# Designing a minibinder for 2-oxoacid:ferredoxin oxidoreductase subunit gamma

The target is bacterial 2-oxoacid:ferredoxin oxidoreductase subunit gamma.

Target sequence: MYQGVIMSGFGGQGVISGGVLLAYSGMVDGKFVTFFPAYGAEMRGGTANCSVVISSDEVASPVVALPDSLLVMNEPSLTRFEPTVRAGGVLYLNTSLVASRSKRNDITTIEIPANEIAEKLGNIKCANMVMIGAFAKKSGAITIDALKKSLPKVYPRVSQKIIDMNGKAIQEGADLIK

Starting binder sequence: MANFIVKGIYFSKEGILAKLFREDDENYDEENAEYFLLGDDIKVLKEKGGKFVEIKDEELKEKFWEAYEKVLE

Here is the predicted structure of the unmutated complex.
């Protein structure tokens, strides 16, 4: 298996930490992984992004030019990255913040009201985890169990209550996928 | 104490390894790289002769945590 993933949104939406969780969980599931975040000045303009590769085979490059999966948290990220999605790829769209839709007929769009789901769980900051749960279920690249087990490793200084809430958010996202 | 920036994040059996430089480093030469390991414990590391050596400095550890946390925001 091979999944090239881009996740993109505003700074503060947990895009980079979400990418760390994806990569770490892929490793926990016995995959080869790479992780490449936007650094420094590249984060100017209020957006953050990262690239994650999850593969059964060794990975030669962390560059994701044509993602198999694109997780979009905000409107500017859709504009910037939607054209890069591979034909036959999947767009995971946070419909809480993105009113626009892709006009491409060669990709699948998964609509996720991530902020509403996170709010119902008690913390809007776990909207990124809803998105990640949906991605894991749809792609099969990583298990929900690996994601949940990885939370305390990626977030070593947060309370068990917050870890449990993020785990529920991951599960809620996964449960959207049939 | 100087501020730090993260220039790489890597994954291993030992945990998550972040590569850091001083913010004011002119060229980010690899010899100036310092490392932050999130494993069973949080450790600050320096590479010497192709091996990592732990630096026991709690103030530096918190500066590295601050730099790492900014990347995750």
């Amino acid at each position: 298996m091979y999944q090239g993933v881009i996740m993109s949104g505003f700074g503060g939406q947990g895009v980079i930490s979400g990418g760390v969780l994806l990569a770490y969980s892929g490793m926990v599931d016995g995959k080869f992984v790479t992780f490449f975040p936007a650094y420094g000045a590249e984060m100017r303009g209020g957006t953050a992004n990262c690239s994650v590769v999850i593969s059964s085979d060794e990975v030669a490059s962390p560059v994701v030019a044509l993602p198999d999966s694109l997780l979009v948290m905000n409107e500017p990220s859709l504009t910037r990255f939607e054209p890069t999605v591979r034909a036959g790829g999947v767009l995971y769209l946070n419909t809480s913040l993105v009113a626009s839709r892709s006009k491409r007929n060669d990709i699948t769009t998964i609509e996720i009201p991530a902020n509403e789901i996170a709010e119902k769980l008690g913390n809007i900051k776990c909207a990124n985890m809803v998105m990640i749960g949906a991605f894991a279920k749809k792609s099969g690249a990583i298990t929900i169990d690996a994601l949940k087990k990885s939370l305390p490793k990626v977030y070593p200084r947060v309370s068990q209550k917050i870890i449990d809430m993020n785990g529920k958010a991951i599960q809620e996202g996964a449960d959207l996928i049939k | 104490m100087a501020n730090f920036i993260v220039k790489g994040i890597y994954f291993s059996k030992e945990g998550i390894l972040a590569k850091l430089f001083r913010e004011d480093d002119e060229n980010y030469d690899e010899e100036n790289a310092e490392y932050f390991l999130l494993g069973d414990d949080i450790k600050v590391l320096k590479e010497k002769g192709g091996k990592f050596v732990e630096i026991k400095d709690e103030e530096l550890k918190e500066k590295f945590w601050e730099a790492y946390e900014k990347v995750l925001e």

All structures and binding effects here are computed, and it would take experiments to confirm them.

## Design 1: L72Y

With L72Y, predicted binding suffers badly. The binder's Leu72, at the end of its helix, packs against the target's Ile16 and Ser17. Tyr72 keeps Ser17 but leaves Ile16, touching Val20 and hydrogen bonding to the backbone of target Val154. A new hydrogen bond is no guarantee of progress: the long, flat ring probably fits this spot less well than a compact aliphatic side chain. The starting binder remains the parent sequence.

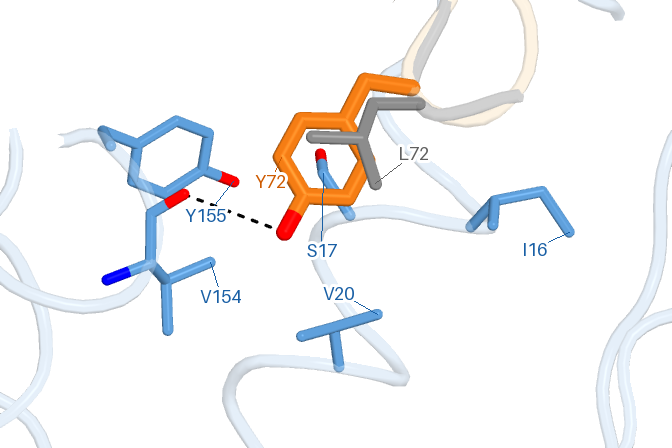
L72Y beside target Ile16, Ser17, Val20, Val154 and Tyr155, with the old side chain gray, the new one orange and target residues blue. Only one of the repeated predictions is pictured each time, with dashes for its possible hydrogen bonds; the description keeps to bonds found in a majority of the models.

## Design 2: I9V

With I9V, this binder is expected to grip the target worse. Ile9, on the binder's first strand, rests against target Phe35. Valine keeps that contact, and binder Leu72 even gains a backbone hydrogen bond to target Ser17, so the contacts alone don't explain the drop. With one carbon fewer, valine may simply cover the aromatic ring less fully. Ile9 stays.

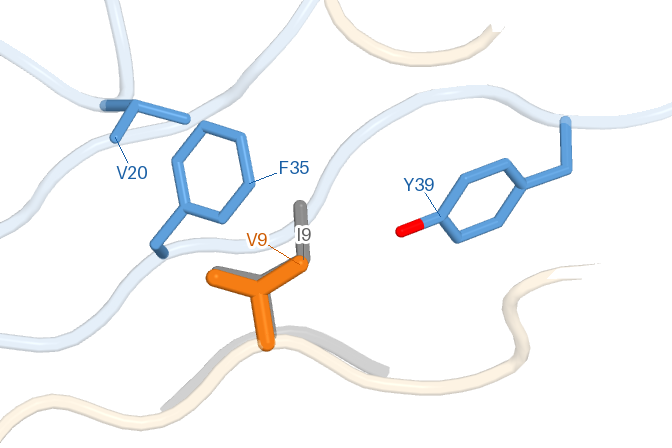
I9V near target Val20, Phe35 and Tyr39.

## Design 3: V6A/E62G

Under V6A/E62G, interaction with the target is predicted to be strongly disfavoured. In the parent sequence, Val6 on the first strand only grazes target Tyr39, while Glu62 on the helix forms a salt bridge with target Arg157. The changed binder has no reliable modelled placement, so there are no new contacts to inspect. Glycine removes the charge and tends to destabilise helices, which makes it a plausible culprit, but the smaller Ala6 could also contribute. Neither change is kept.

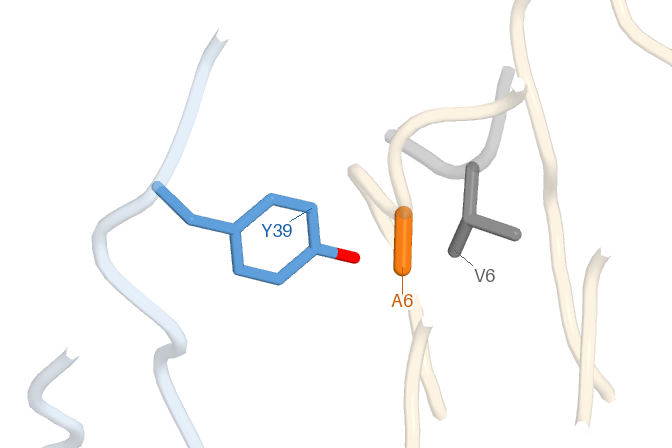
V6A near target Tyr39.

## Design 4: Y68K/E73D

The computed verdict on Y68K/E73D is greatly reduced binding. Tyr68, on the binder's helix, lightly touches target Val20, and the terminal Glu73 makes a backbone-to-backbone hydrogen bond with target Gly12. After the changes, where the binder sits is uncertain. Aspartate could in principle make the same backbone bond, whereas lysine puts a positive charge in place of a ring near a hydrophobic surface. That points tentatively to Y68K, though the pair cannot be separated. The parent sequence stands.

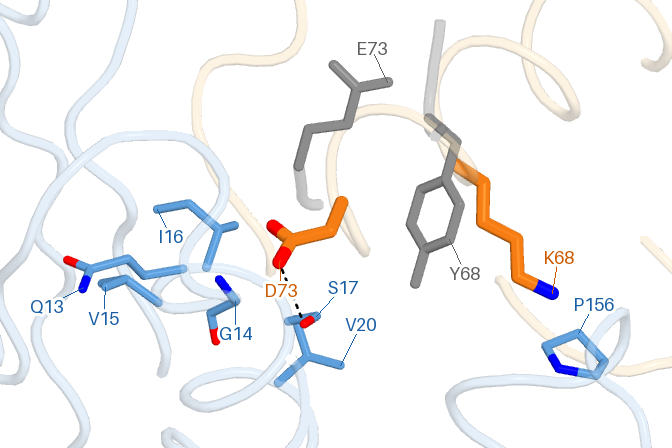
Y68K/E73D with target Gln13, Gly14, Val15, Ile16, Ser17, Val20 and Pro156.

## Design 5: F11L/G15L

For F11L/G15L, modelled binding falls sharply. Phe11, on the binder's first strand, lies across a broad hydrophobic patch: Val20, Ala23 and Tyr24 on a target helix, and Val33 and Phe35 on a target strand. Gly15, on the binder's second strand, just brushes Tyr24. No convincing complex emerges with leucine at both positions. Leu11 may underfill the patch, and Leu15 may crowd Tyr24 or strain a backbone suited to glycine. Both are dropped.

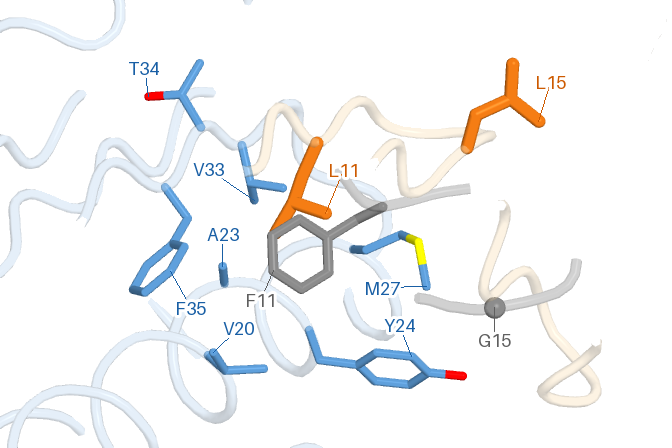
F11L/G15L with target Val20, Ala23, Tyr24, Met27, Val33, Thr34 and Phe35.

## Design 6: I42Q

With I42Q, the binder is predicted to hold the target better. Ile42, in a binder loop, makes only slight contact with target Arg157, whereas Gln42 packs against both Pro156 and Arg157. Glutamine's longer reach and polar tip plausibly suit this charged target loop better than a branched hydrocarbon does.

Contacts appear elsewhere too. Binder Phe11 reaches target Met27, Tyr68 hydrogen bonds to the backbone of target Val154, and Glu69 forms a salt bridge with target Arg157. The benefit may therefore come partly from the whole binder settling differently. This design becomes the parent sequence.

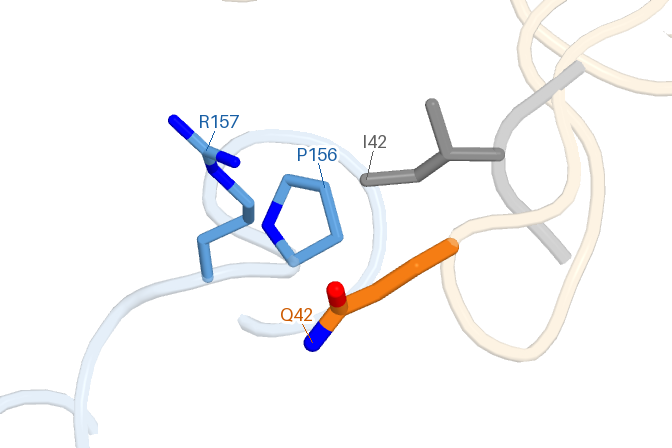
I42Q beside target Pro156 and Arg157, with the old binder laid onto the new pose.

## Design 7: E69N

Under E69N, the computed interaction is heavily disfavoured. Glu69, on the binder's helix, pairs with target Arg157, but Asn69 has no lasting contact with the target. Asparagine is neutral and shorter, so it gives up both the charge attraction and the reach. Because this change comes alone, it is good evidence that Glu69 matters, most likely through that salt bridge. The parent sequence keeps its glutamate.

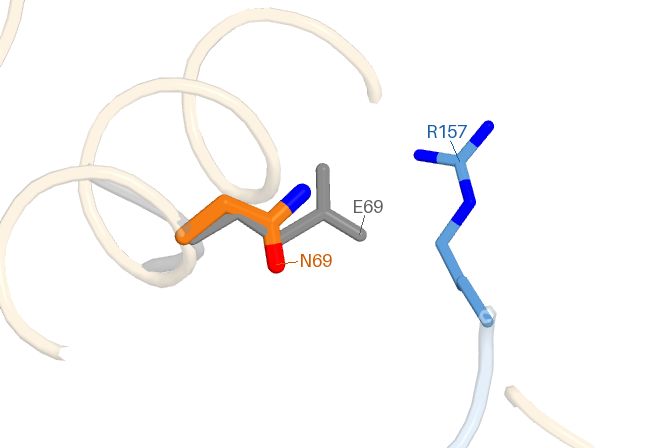
E69N beside target Arg157.

## Design 8: K48E/W65F

The verdict on K48E/W65F is much improved predicted binding. Position 48, on the binder's fourth strand, has no steady target contact as either lysine or glutamate. On the helix, Trp65 packs against target Pro156 and Arg157, while Phe65 packs only against Arg157.

The contacts don't account for so large a gain. The smaller ring might leave more room for the other side chains around Arg157, and the charge reversal might help near a positively charged target loop or within the binder's own fold. Neither change can take the credit alone. Both join I42Q in the new parent sequence.

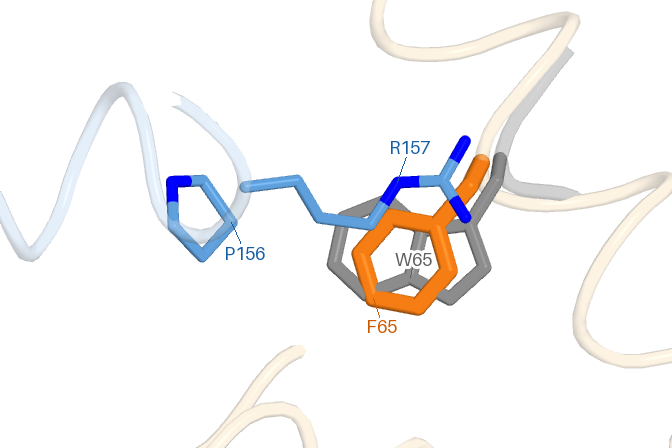
W65F beside target Pro156 and Arg157.

## Design 9: E34Q

As for E34Q, predicted binding is essentially unaffected. Neither glutamate nor glutamine at this position on the binder's third strand makes sustained contact with the target. Removing a charge away from the interface, while keeping the side chain's shape, seems to matter little. The parent sequence retains Glu34.

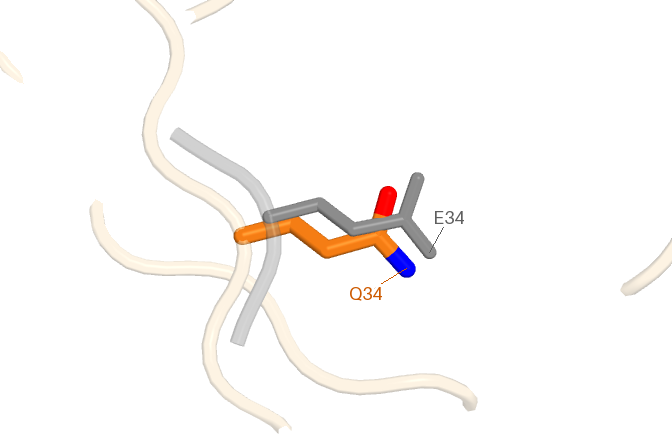
E34Q, with no target residue close enough to be drawn.

## Design 10: I16A/L72H

With I16A/L72H, the modelled grip on the target is far weaker. The binder's Ile16, on its second strand, packs against target Tyr24 and Val154. Leu72 by now packs against target Ser17, Val20 and Tyr155, and has a backbone hydrogen bond to Ser17. The changed binder cannot be placed with confidence. Alanine removes most of one hydrophobic side chain, and histidine swaps another for a polar ring. Either could be responsible, although the result agrees with L72Y in suggesting that rings suit position 72 poorly. Neither is carried forward.

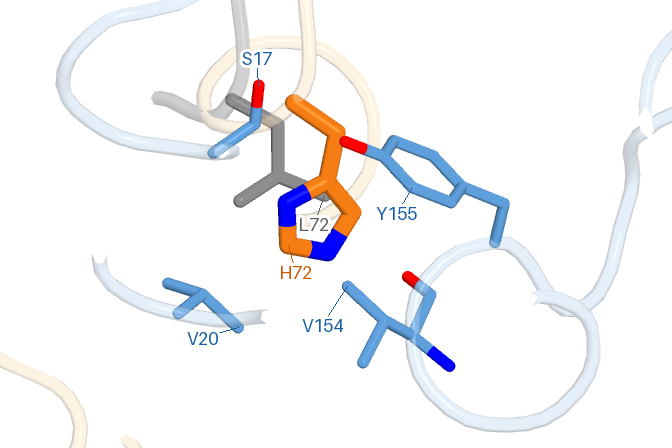
L72H with target Ser17, Val20, Val154 and Tyr155.

## Design 11: L38W/E69A

Under L38W/E69A, binding is expected to be strongly disfavoured. Leu38, on the binder's third strand, packs against target Pro156, and tryptophan keeps that contact while adding Lys153. Ala69, however, loses the salt bridge to target Arg157. Binder Gln42 also stops packing on Arg157, and Leu72 comes away from target Val20. Since replacing Glu69 is already very costly by itself, this design says little about Trp38, except that it doesn't make up the loss. The parent sequence is unchanged.

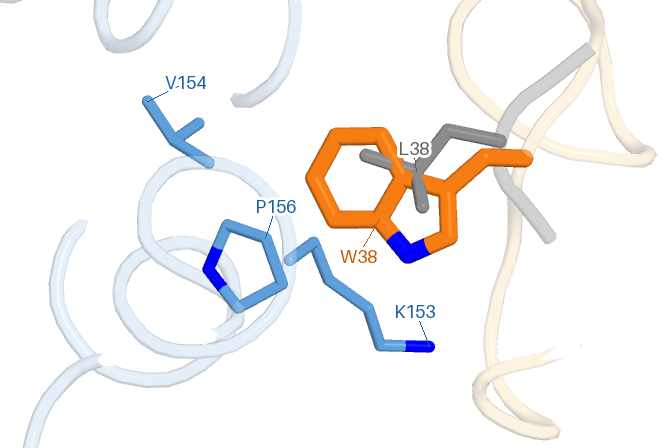
L38W with target Lys153, Val154 and Pro156.

## Design 12: I9F/E73Y

The predicted verdict on I9F/E73Y is reduced binding. In the parent sequence, Ile9 packs against target Val20 and Phe35, and phenylalanine touches the same residues. Glu73, which now only skims target Gly12 and Gly14, becomes a tyrosine resting on target Tyr155. Binder Val71 also picks up target Ile16.

The added contacts give no obvious reason for a decline. Taken with I9V, the result may mean that isoleucine is about the size position 9 needs, but Tyr73 could equally be the cause. Both changes are discarded.

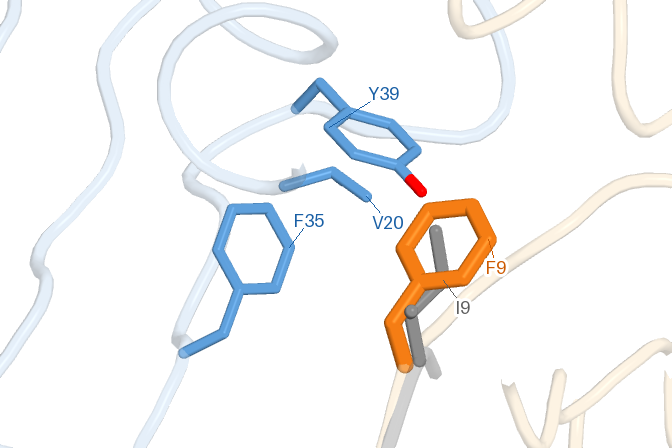
I9F near target Val20, Phe35 and Tyr39.

## Design 13: V6T/E69K

When it comes to V6T/E69K, computed binding suffers severely. Thr6 loses valine's faint contact with target Tyr39. Lys69 makes no steady target contact, and puts a positive charge where glutamate paired with target Arg157. Binder Tyr68 gains packing on target Pro156, evidently without compensating. The lost salt bridge is the likelier cause, perhaps compounded by repulsion, though V6T isn't tested alone. The parent sequence stays.

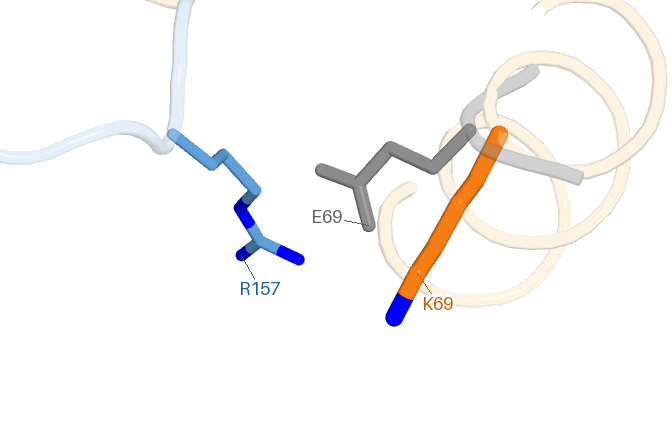
E69K beside target Arg157.

## Design 14: V6L/E69L

With V6L/E69L, this binder is predicted to grip the target much worse. Leu6 grazes target Tyr39 just as valine does. Leu69 lightly touches target Arg157 but has no charge to pair with it. Around them, binder Gln42 gains a hydrogen bond to Arg157, Tyr68 packs on target Pro156, and Leu72 loses target Val20. A neutral hydrogen bond and some extra packing appear to be poor substitutes for the salt bridge. Neither change is kept.

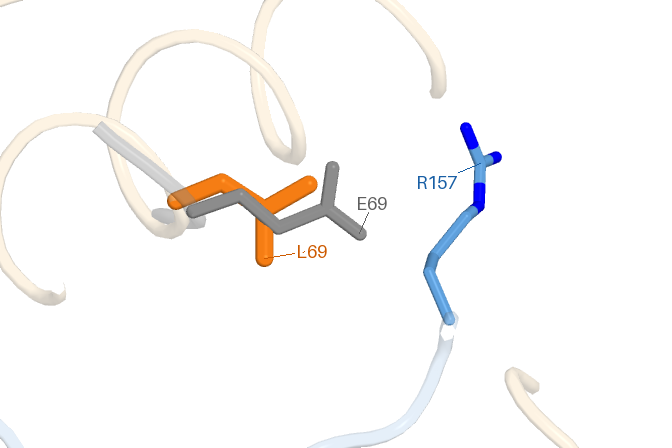
E69L beside target Arg157.

## Design 15: F11W/E69D

Under F11W/E69D, the modelled interaction is strongly disfavoured. In the parent sequence, Phe11 covers target Val20, Ala23, Tyr24, Met27, Val33 and Phe35, and Glu69 pairs with target Arg157. With both changed, no dependable binding arrangement is found. Tryptophan may be too bulky for the patch, and aspartate, despite keeping the charge, may be too short to reach the arginine. Either could explain the result, and both are left behind.

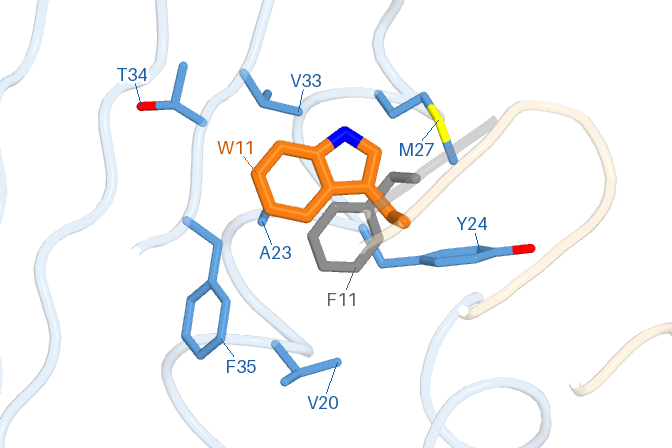
F11W with target Val20, Ala23, Tyr24, Met27, Val33, Thr34 and Phe35.

## The resulting binder

The best binder overall is design 8, which carries I42Q/K48E/W65F. It has a confidently modelled interface and is predicted to bind far better than the starting sequence.

Final binder sequence: MANFIVKGIYFSKEGILAKLFREDDENYDEENAEYFLLGDDQKVLKEEGGKFVEIKDEELKEKFFEAYEKVLE

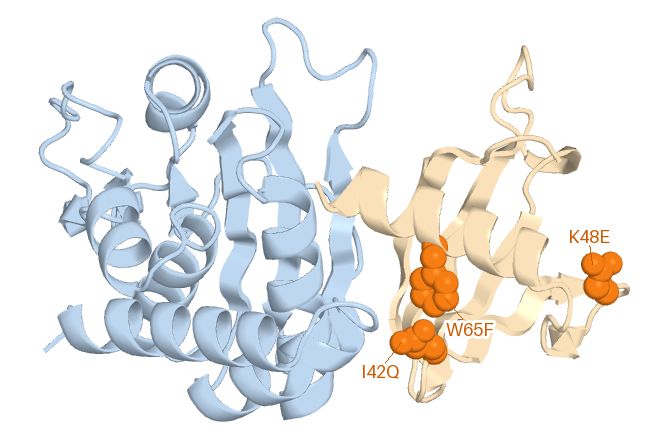
The whole final complex, with the target pale blue, the binder pale orange and side chains that differ from the start as orange spheres.

## What this target wants from a binder

The predictions favour close-fitting hydrophobic side chains on the target's helix and strand surface. Binder Phe11 covers the middle, with Ile9 against target Val20 and Phe35, and Ile16 against target Tyr24 and Val154. Leu72 sits by target Ser17, Val20 and Tyr155, and the neighbouring Val71 rests on target Tyr39.

Around the target's Lys153 to Arg157, they favour acidic and polar partners backed by some packing. Binder Glu62 and Glu69 form salt bridges with Arg157, Phe65 packs against it, and Gln42 touches it while hydrogen bonding to the backbone of Pro156. Binder Leu38 rests on Pro156, Asp40 pairs with Lys153, and Tyr68 hydrogen bonds to the backbone of Val154. Phe65 is favoured together with Glu48, their separate effects being unknown.

Above all, the predictions argue against replacing Glu69, since every design that does so fares far worse. They also discourage shrinking Ile9 or putting a ring at position 72. Resizing Phe11 or Ile16 looks risky too, though that evidence comes only from paired changes. Extra contacts alone are a poor guide here, and matching side-chain size and charge to each part of the target appears to matter more.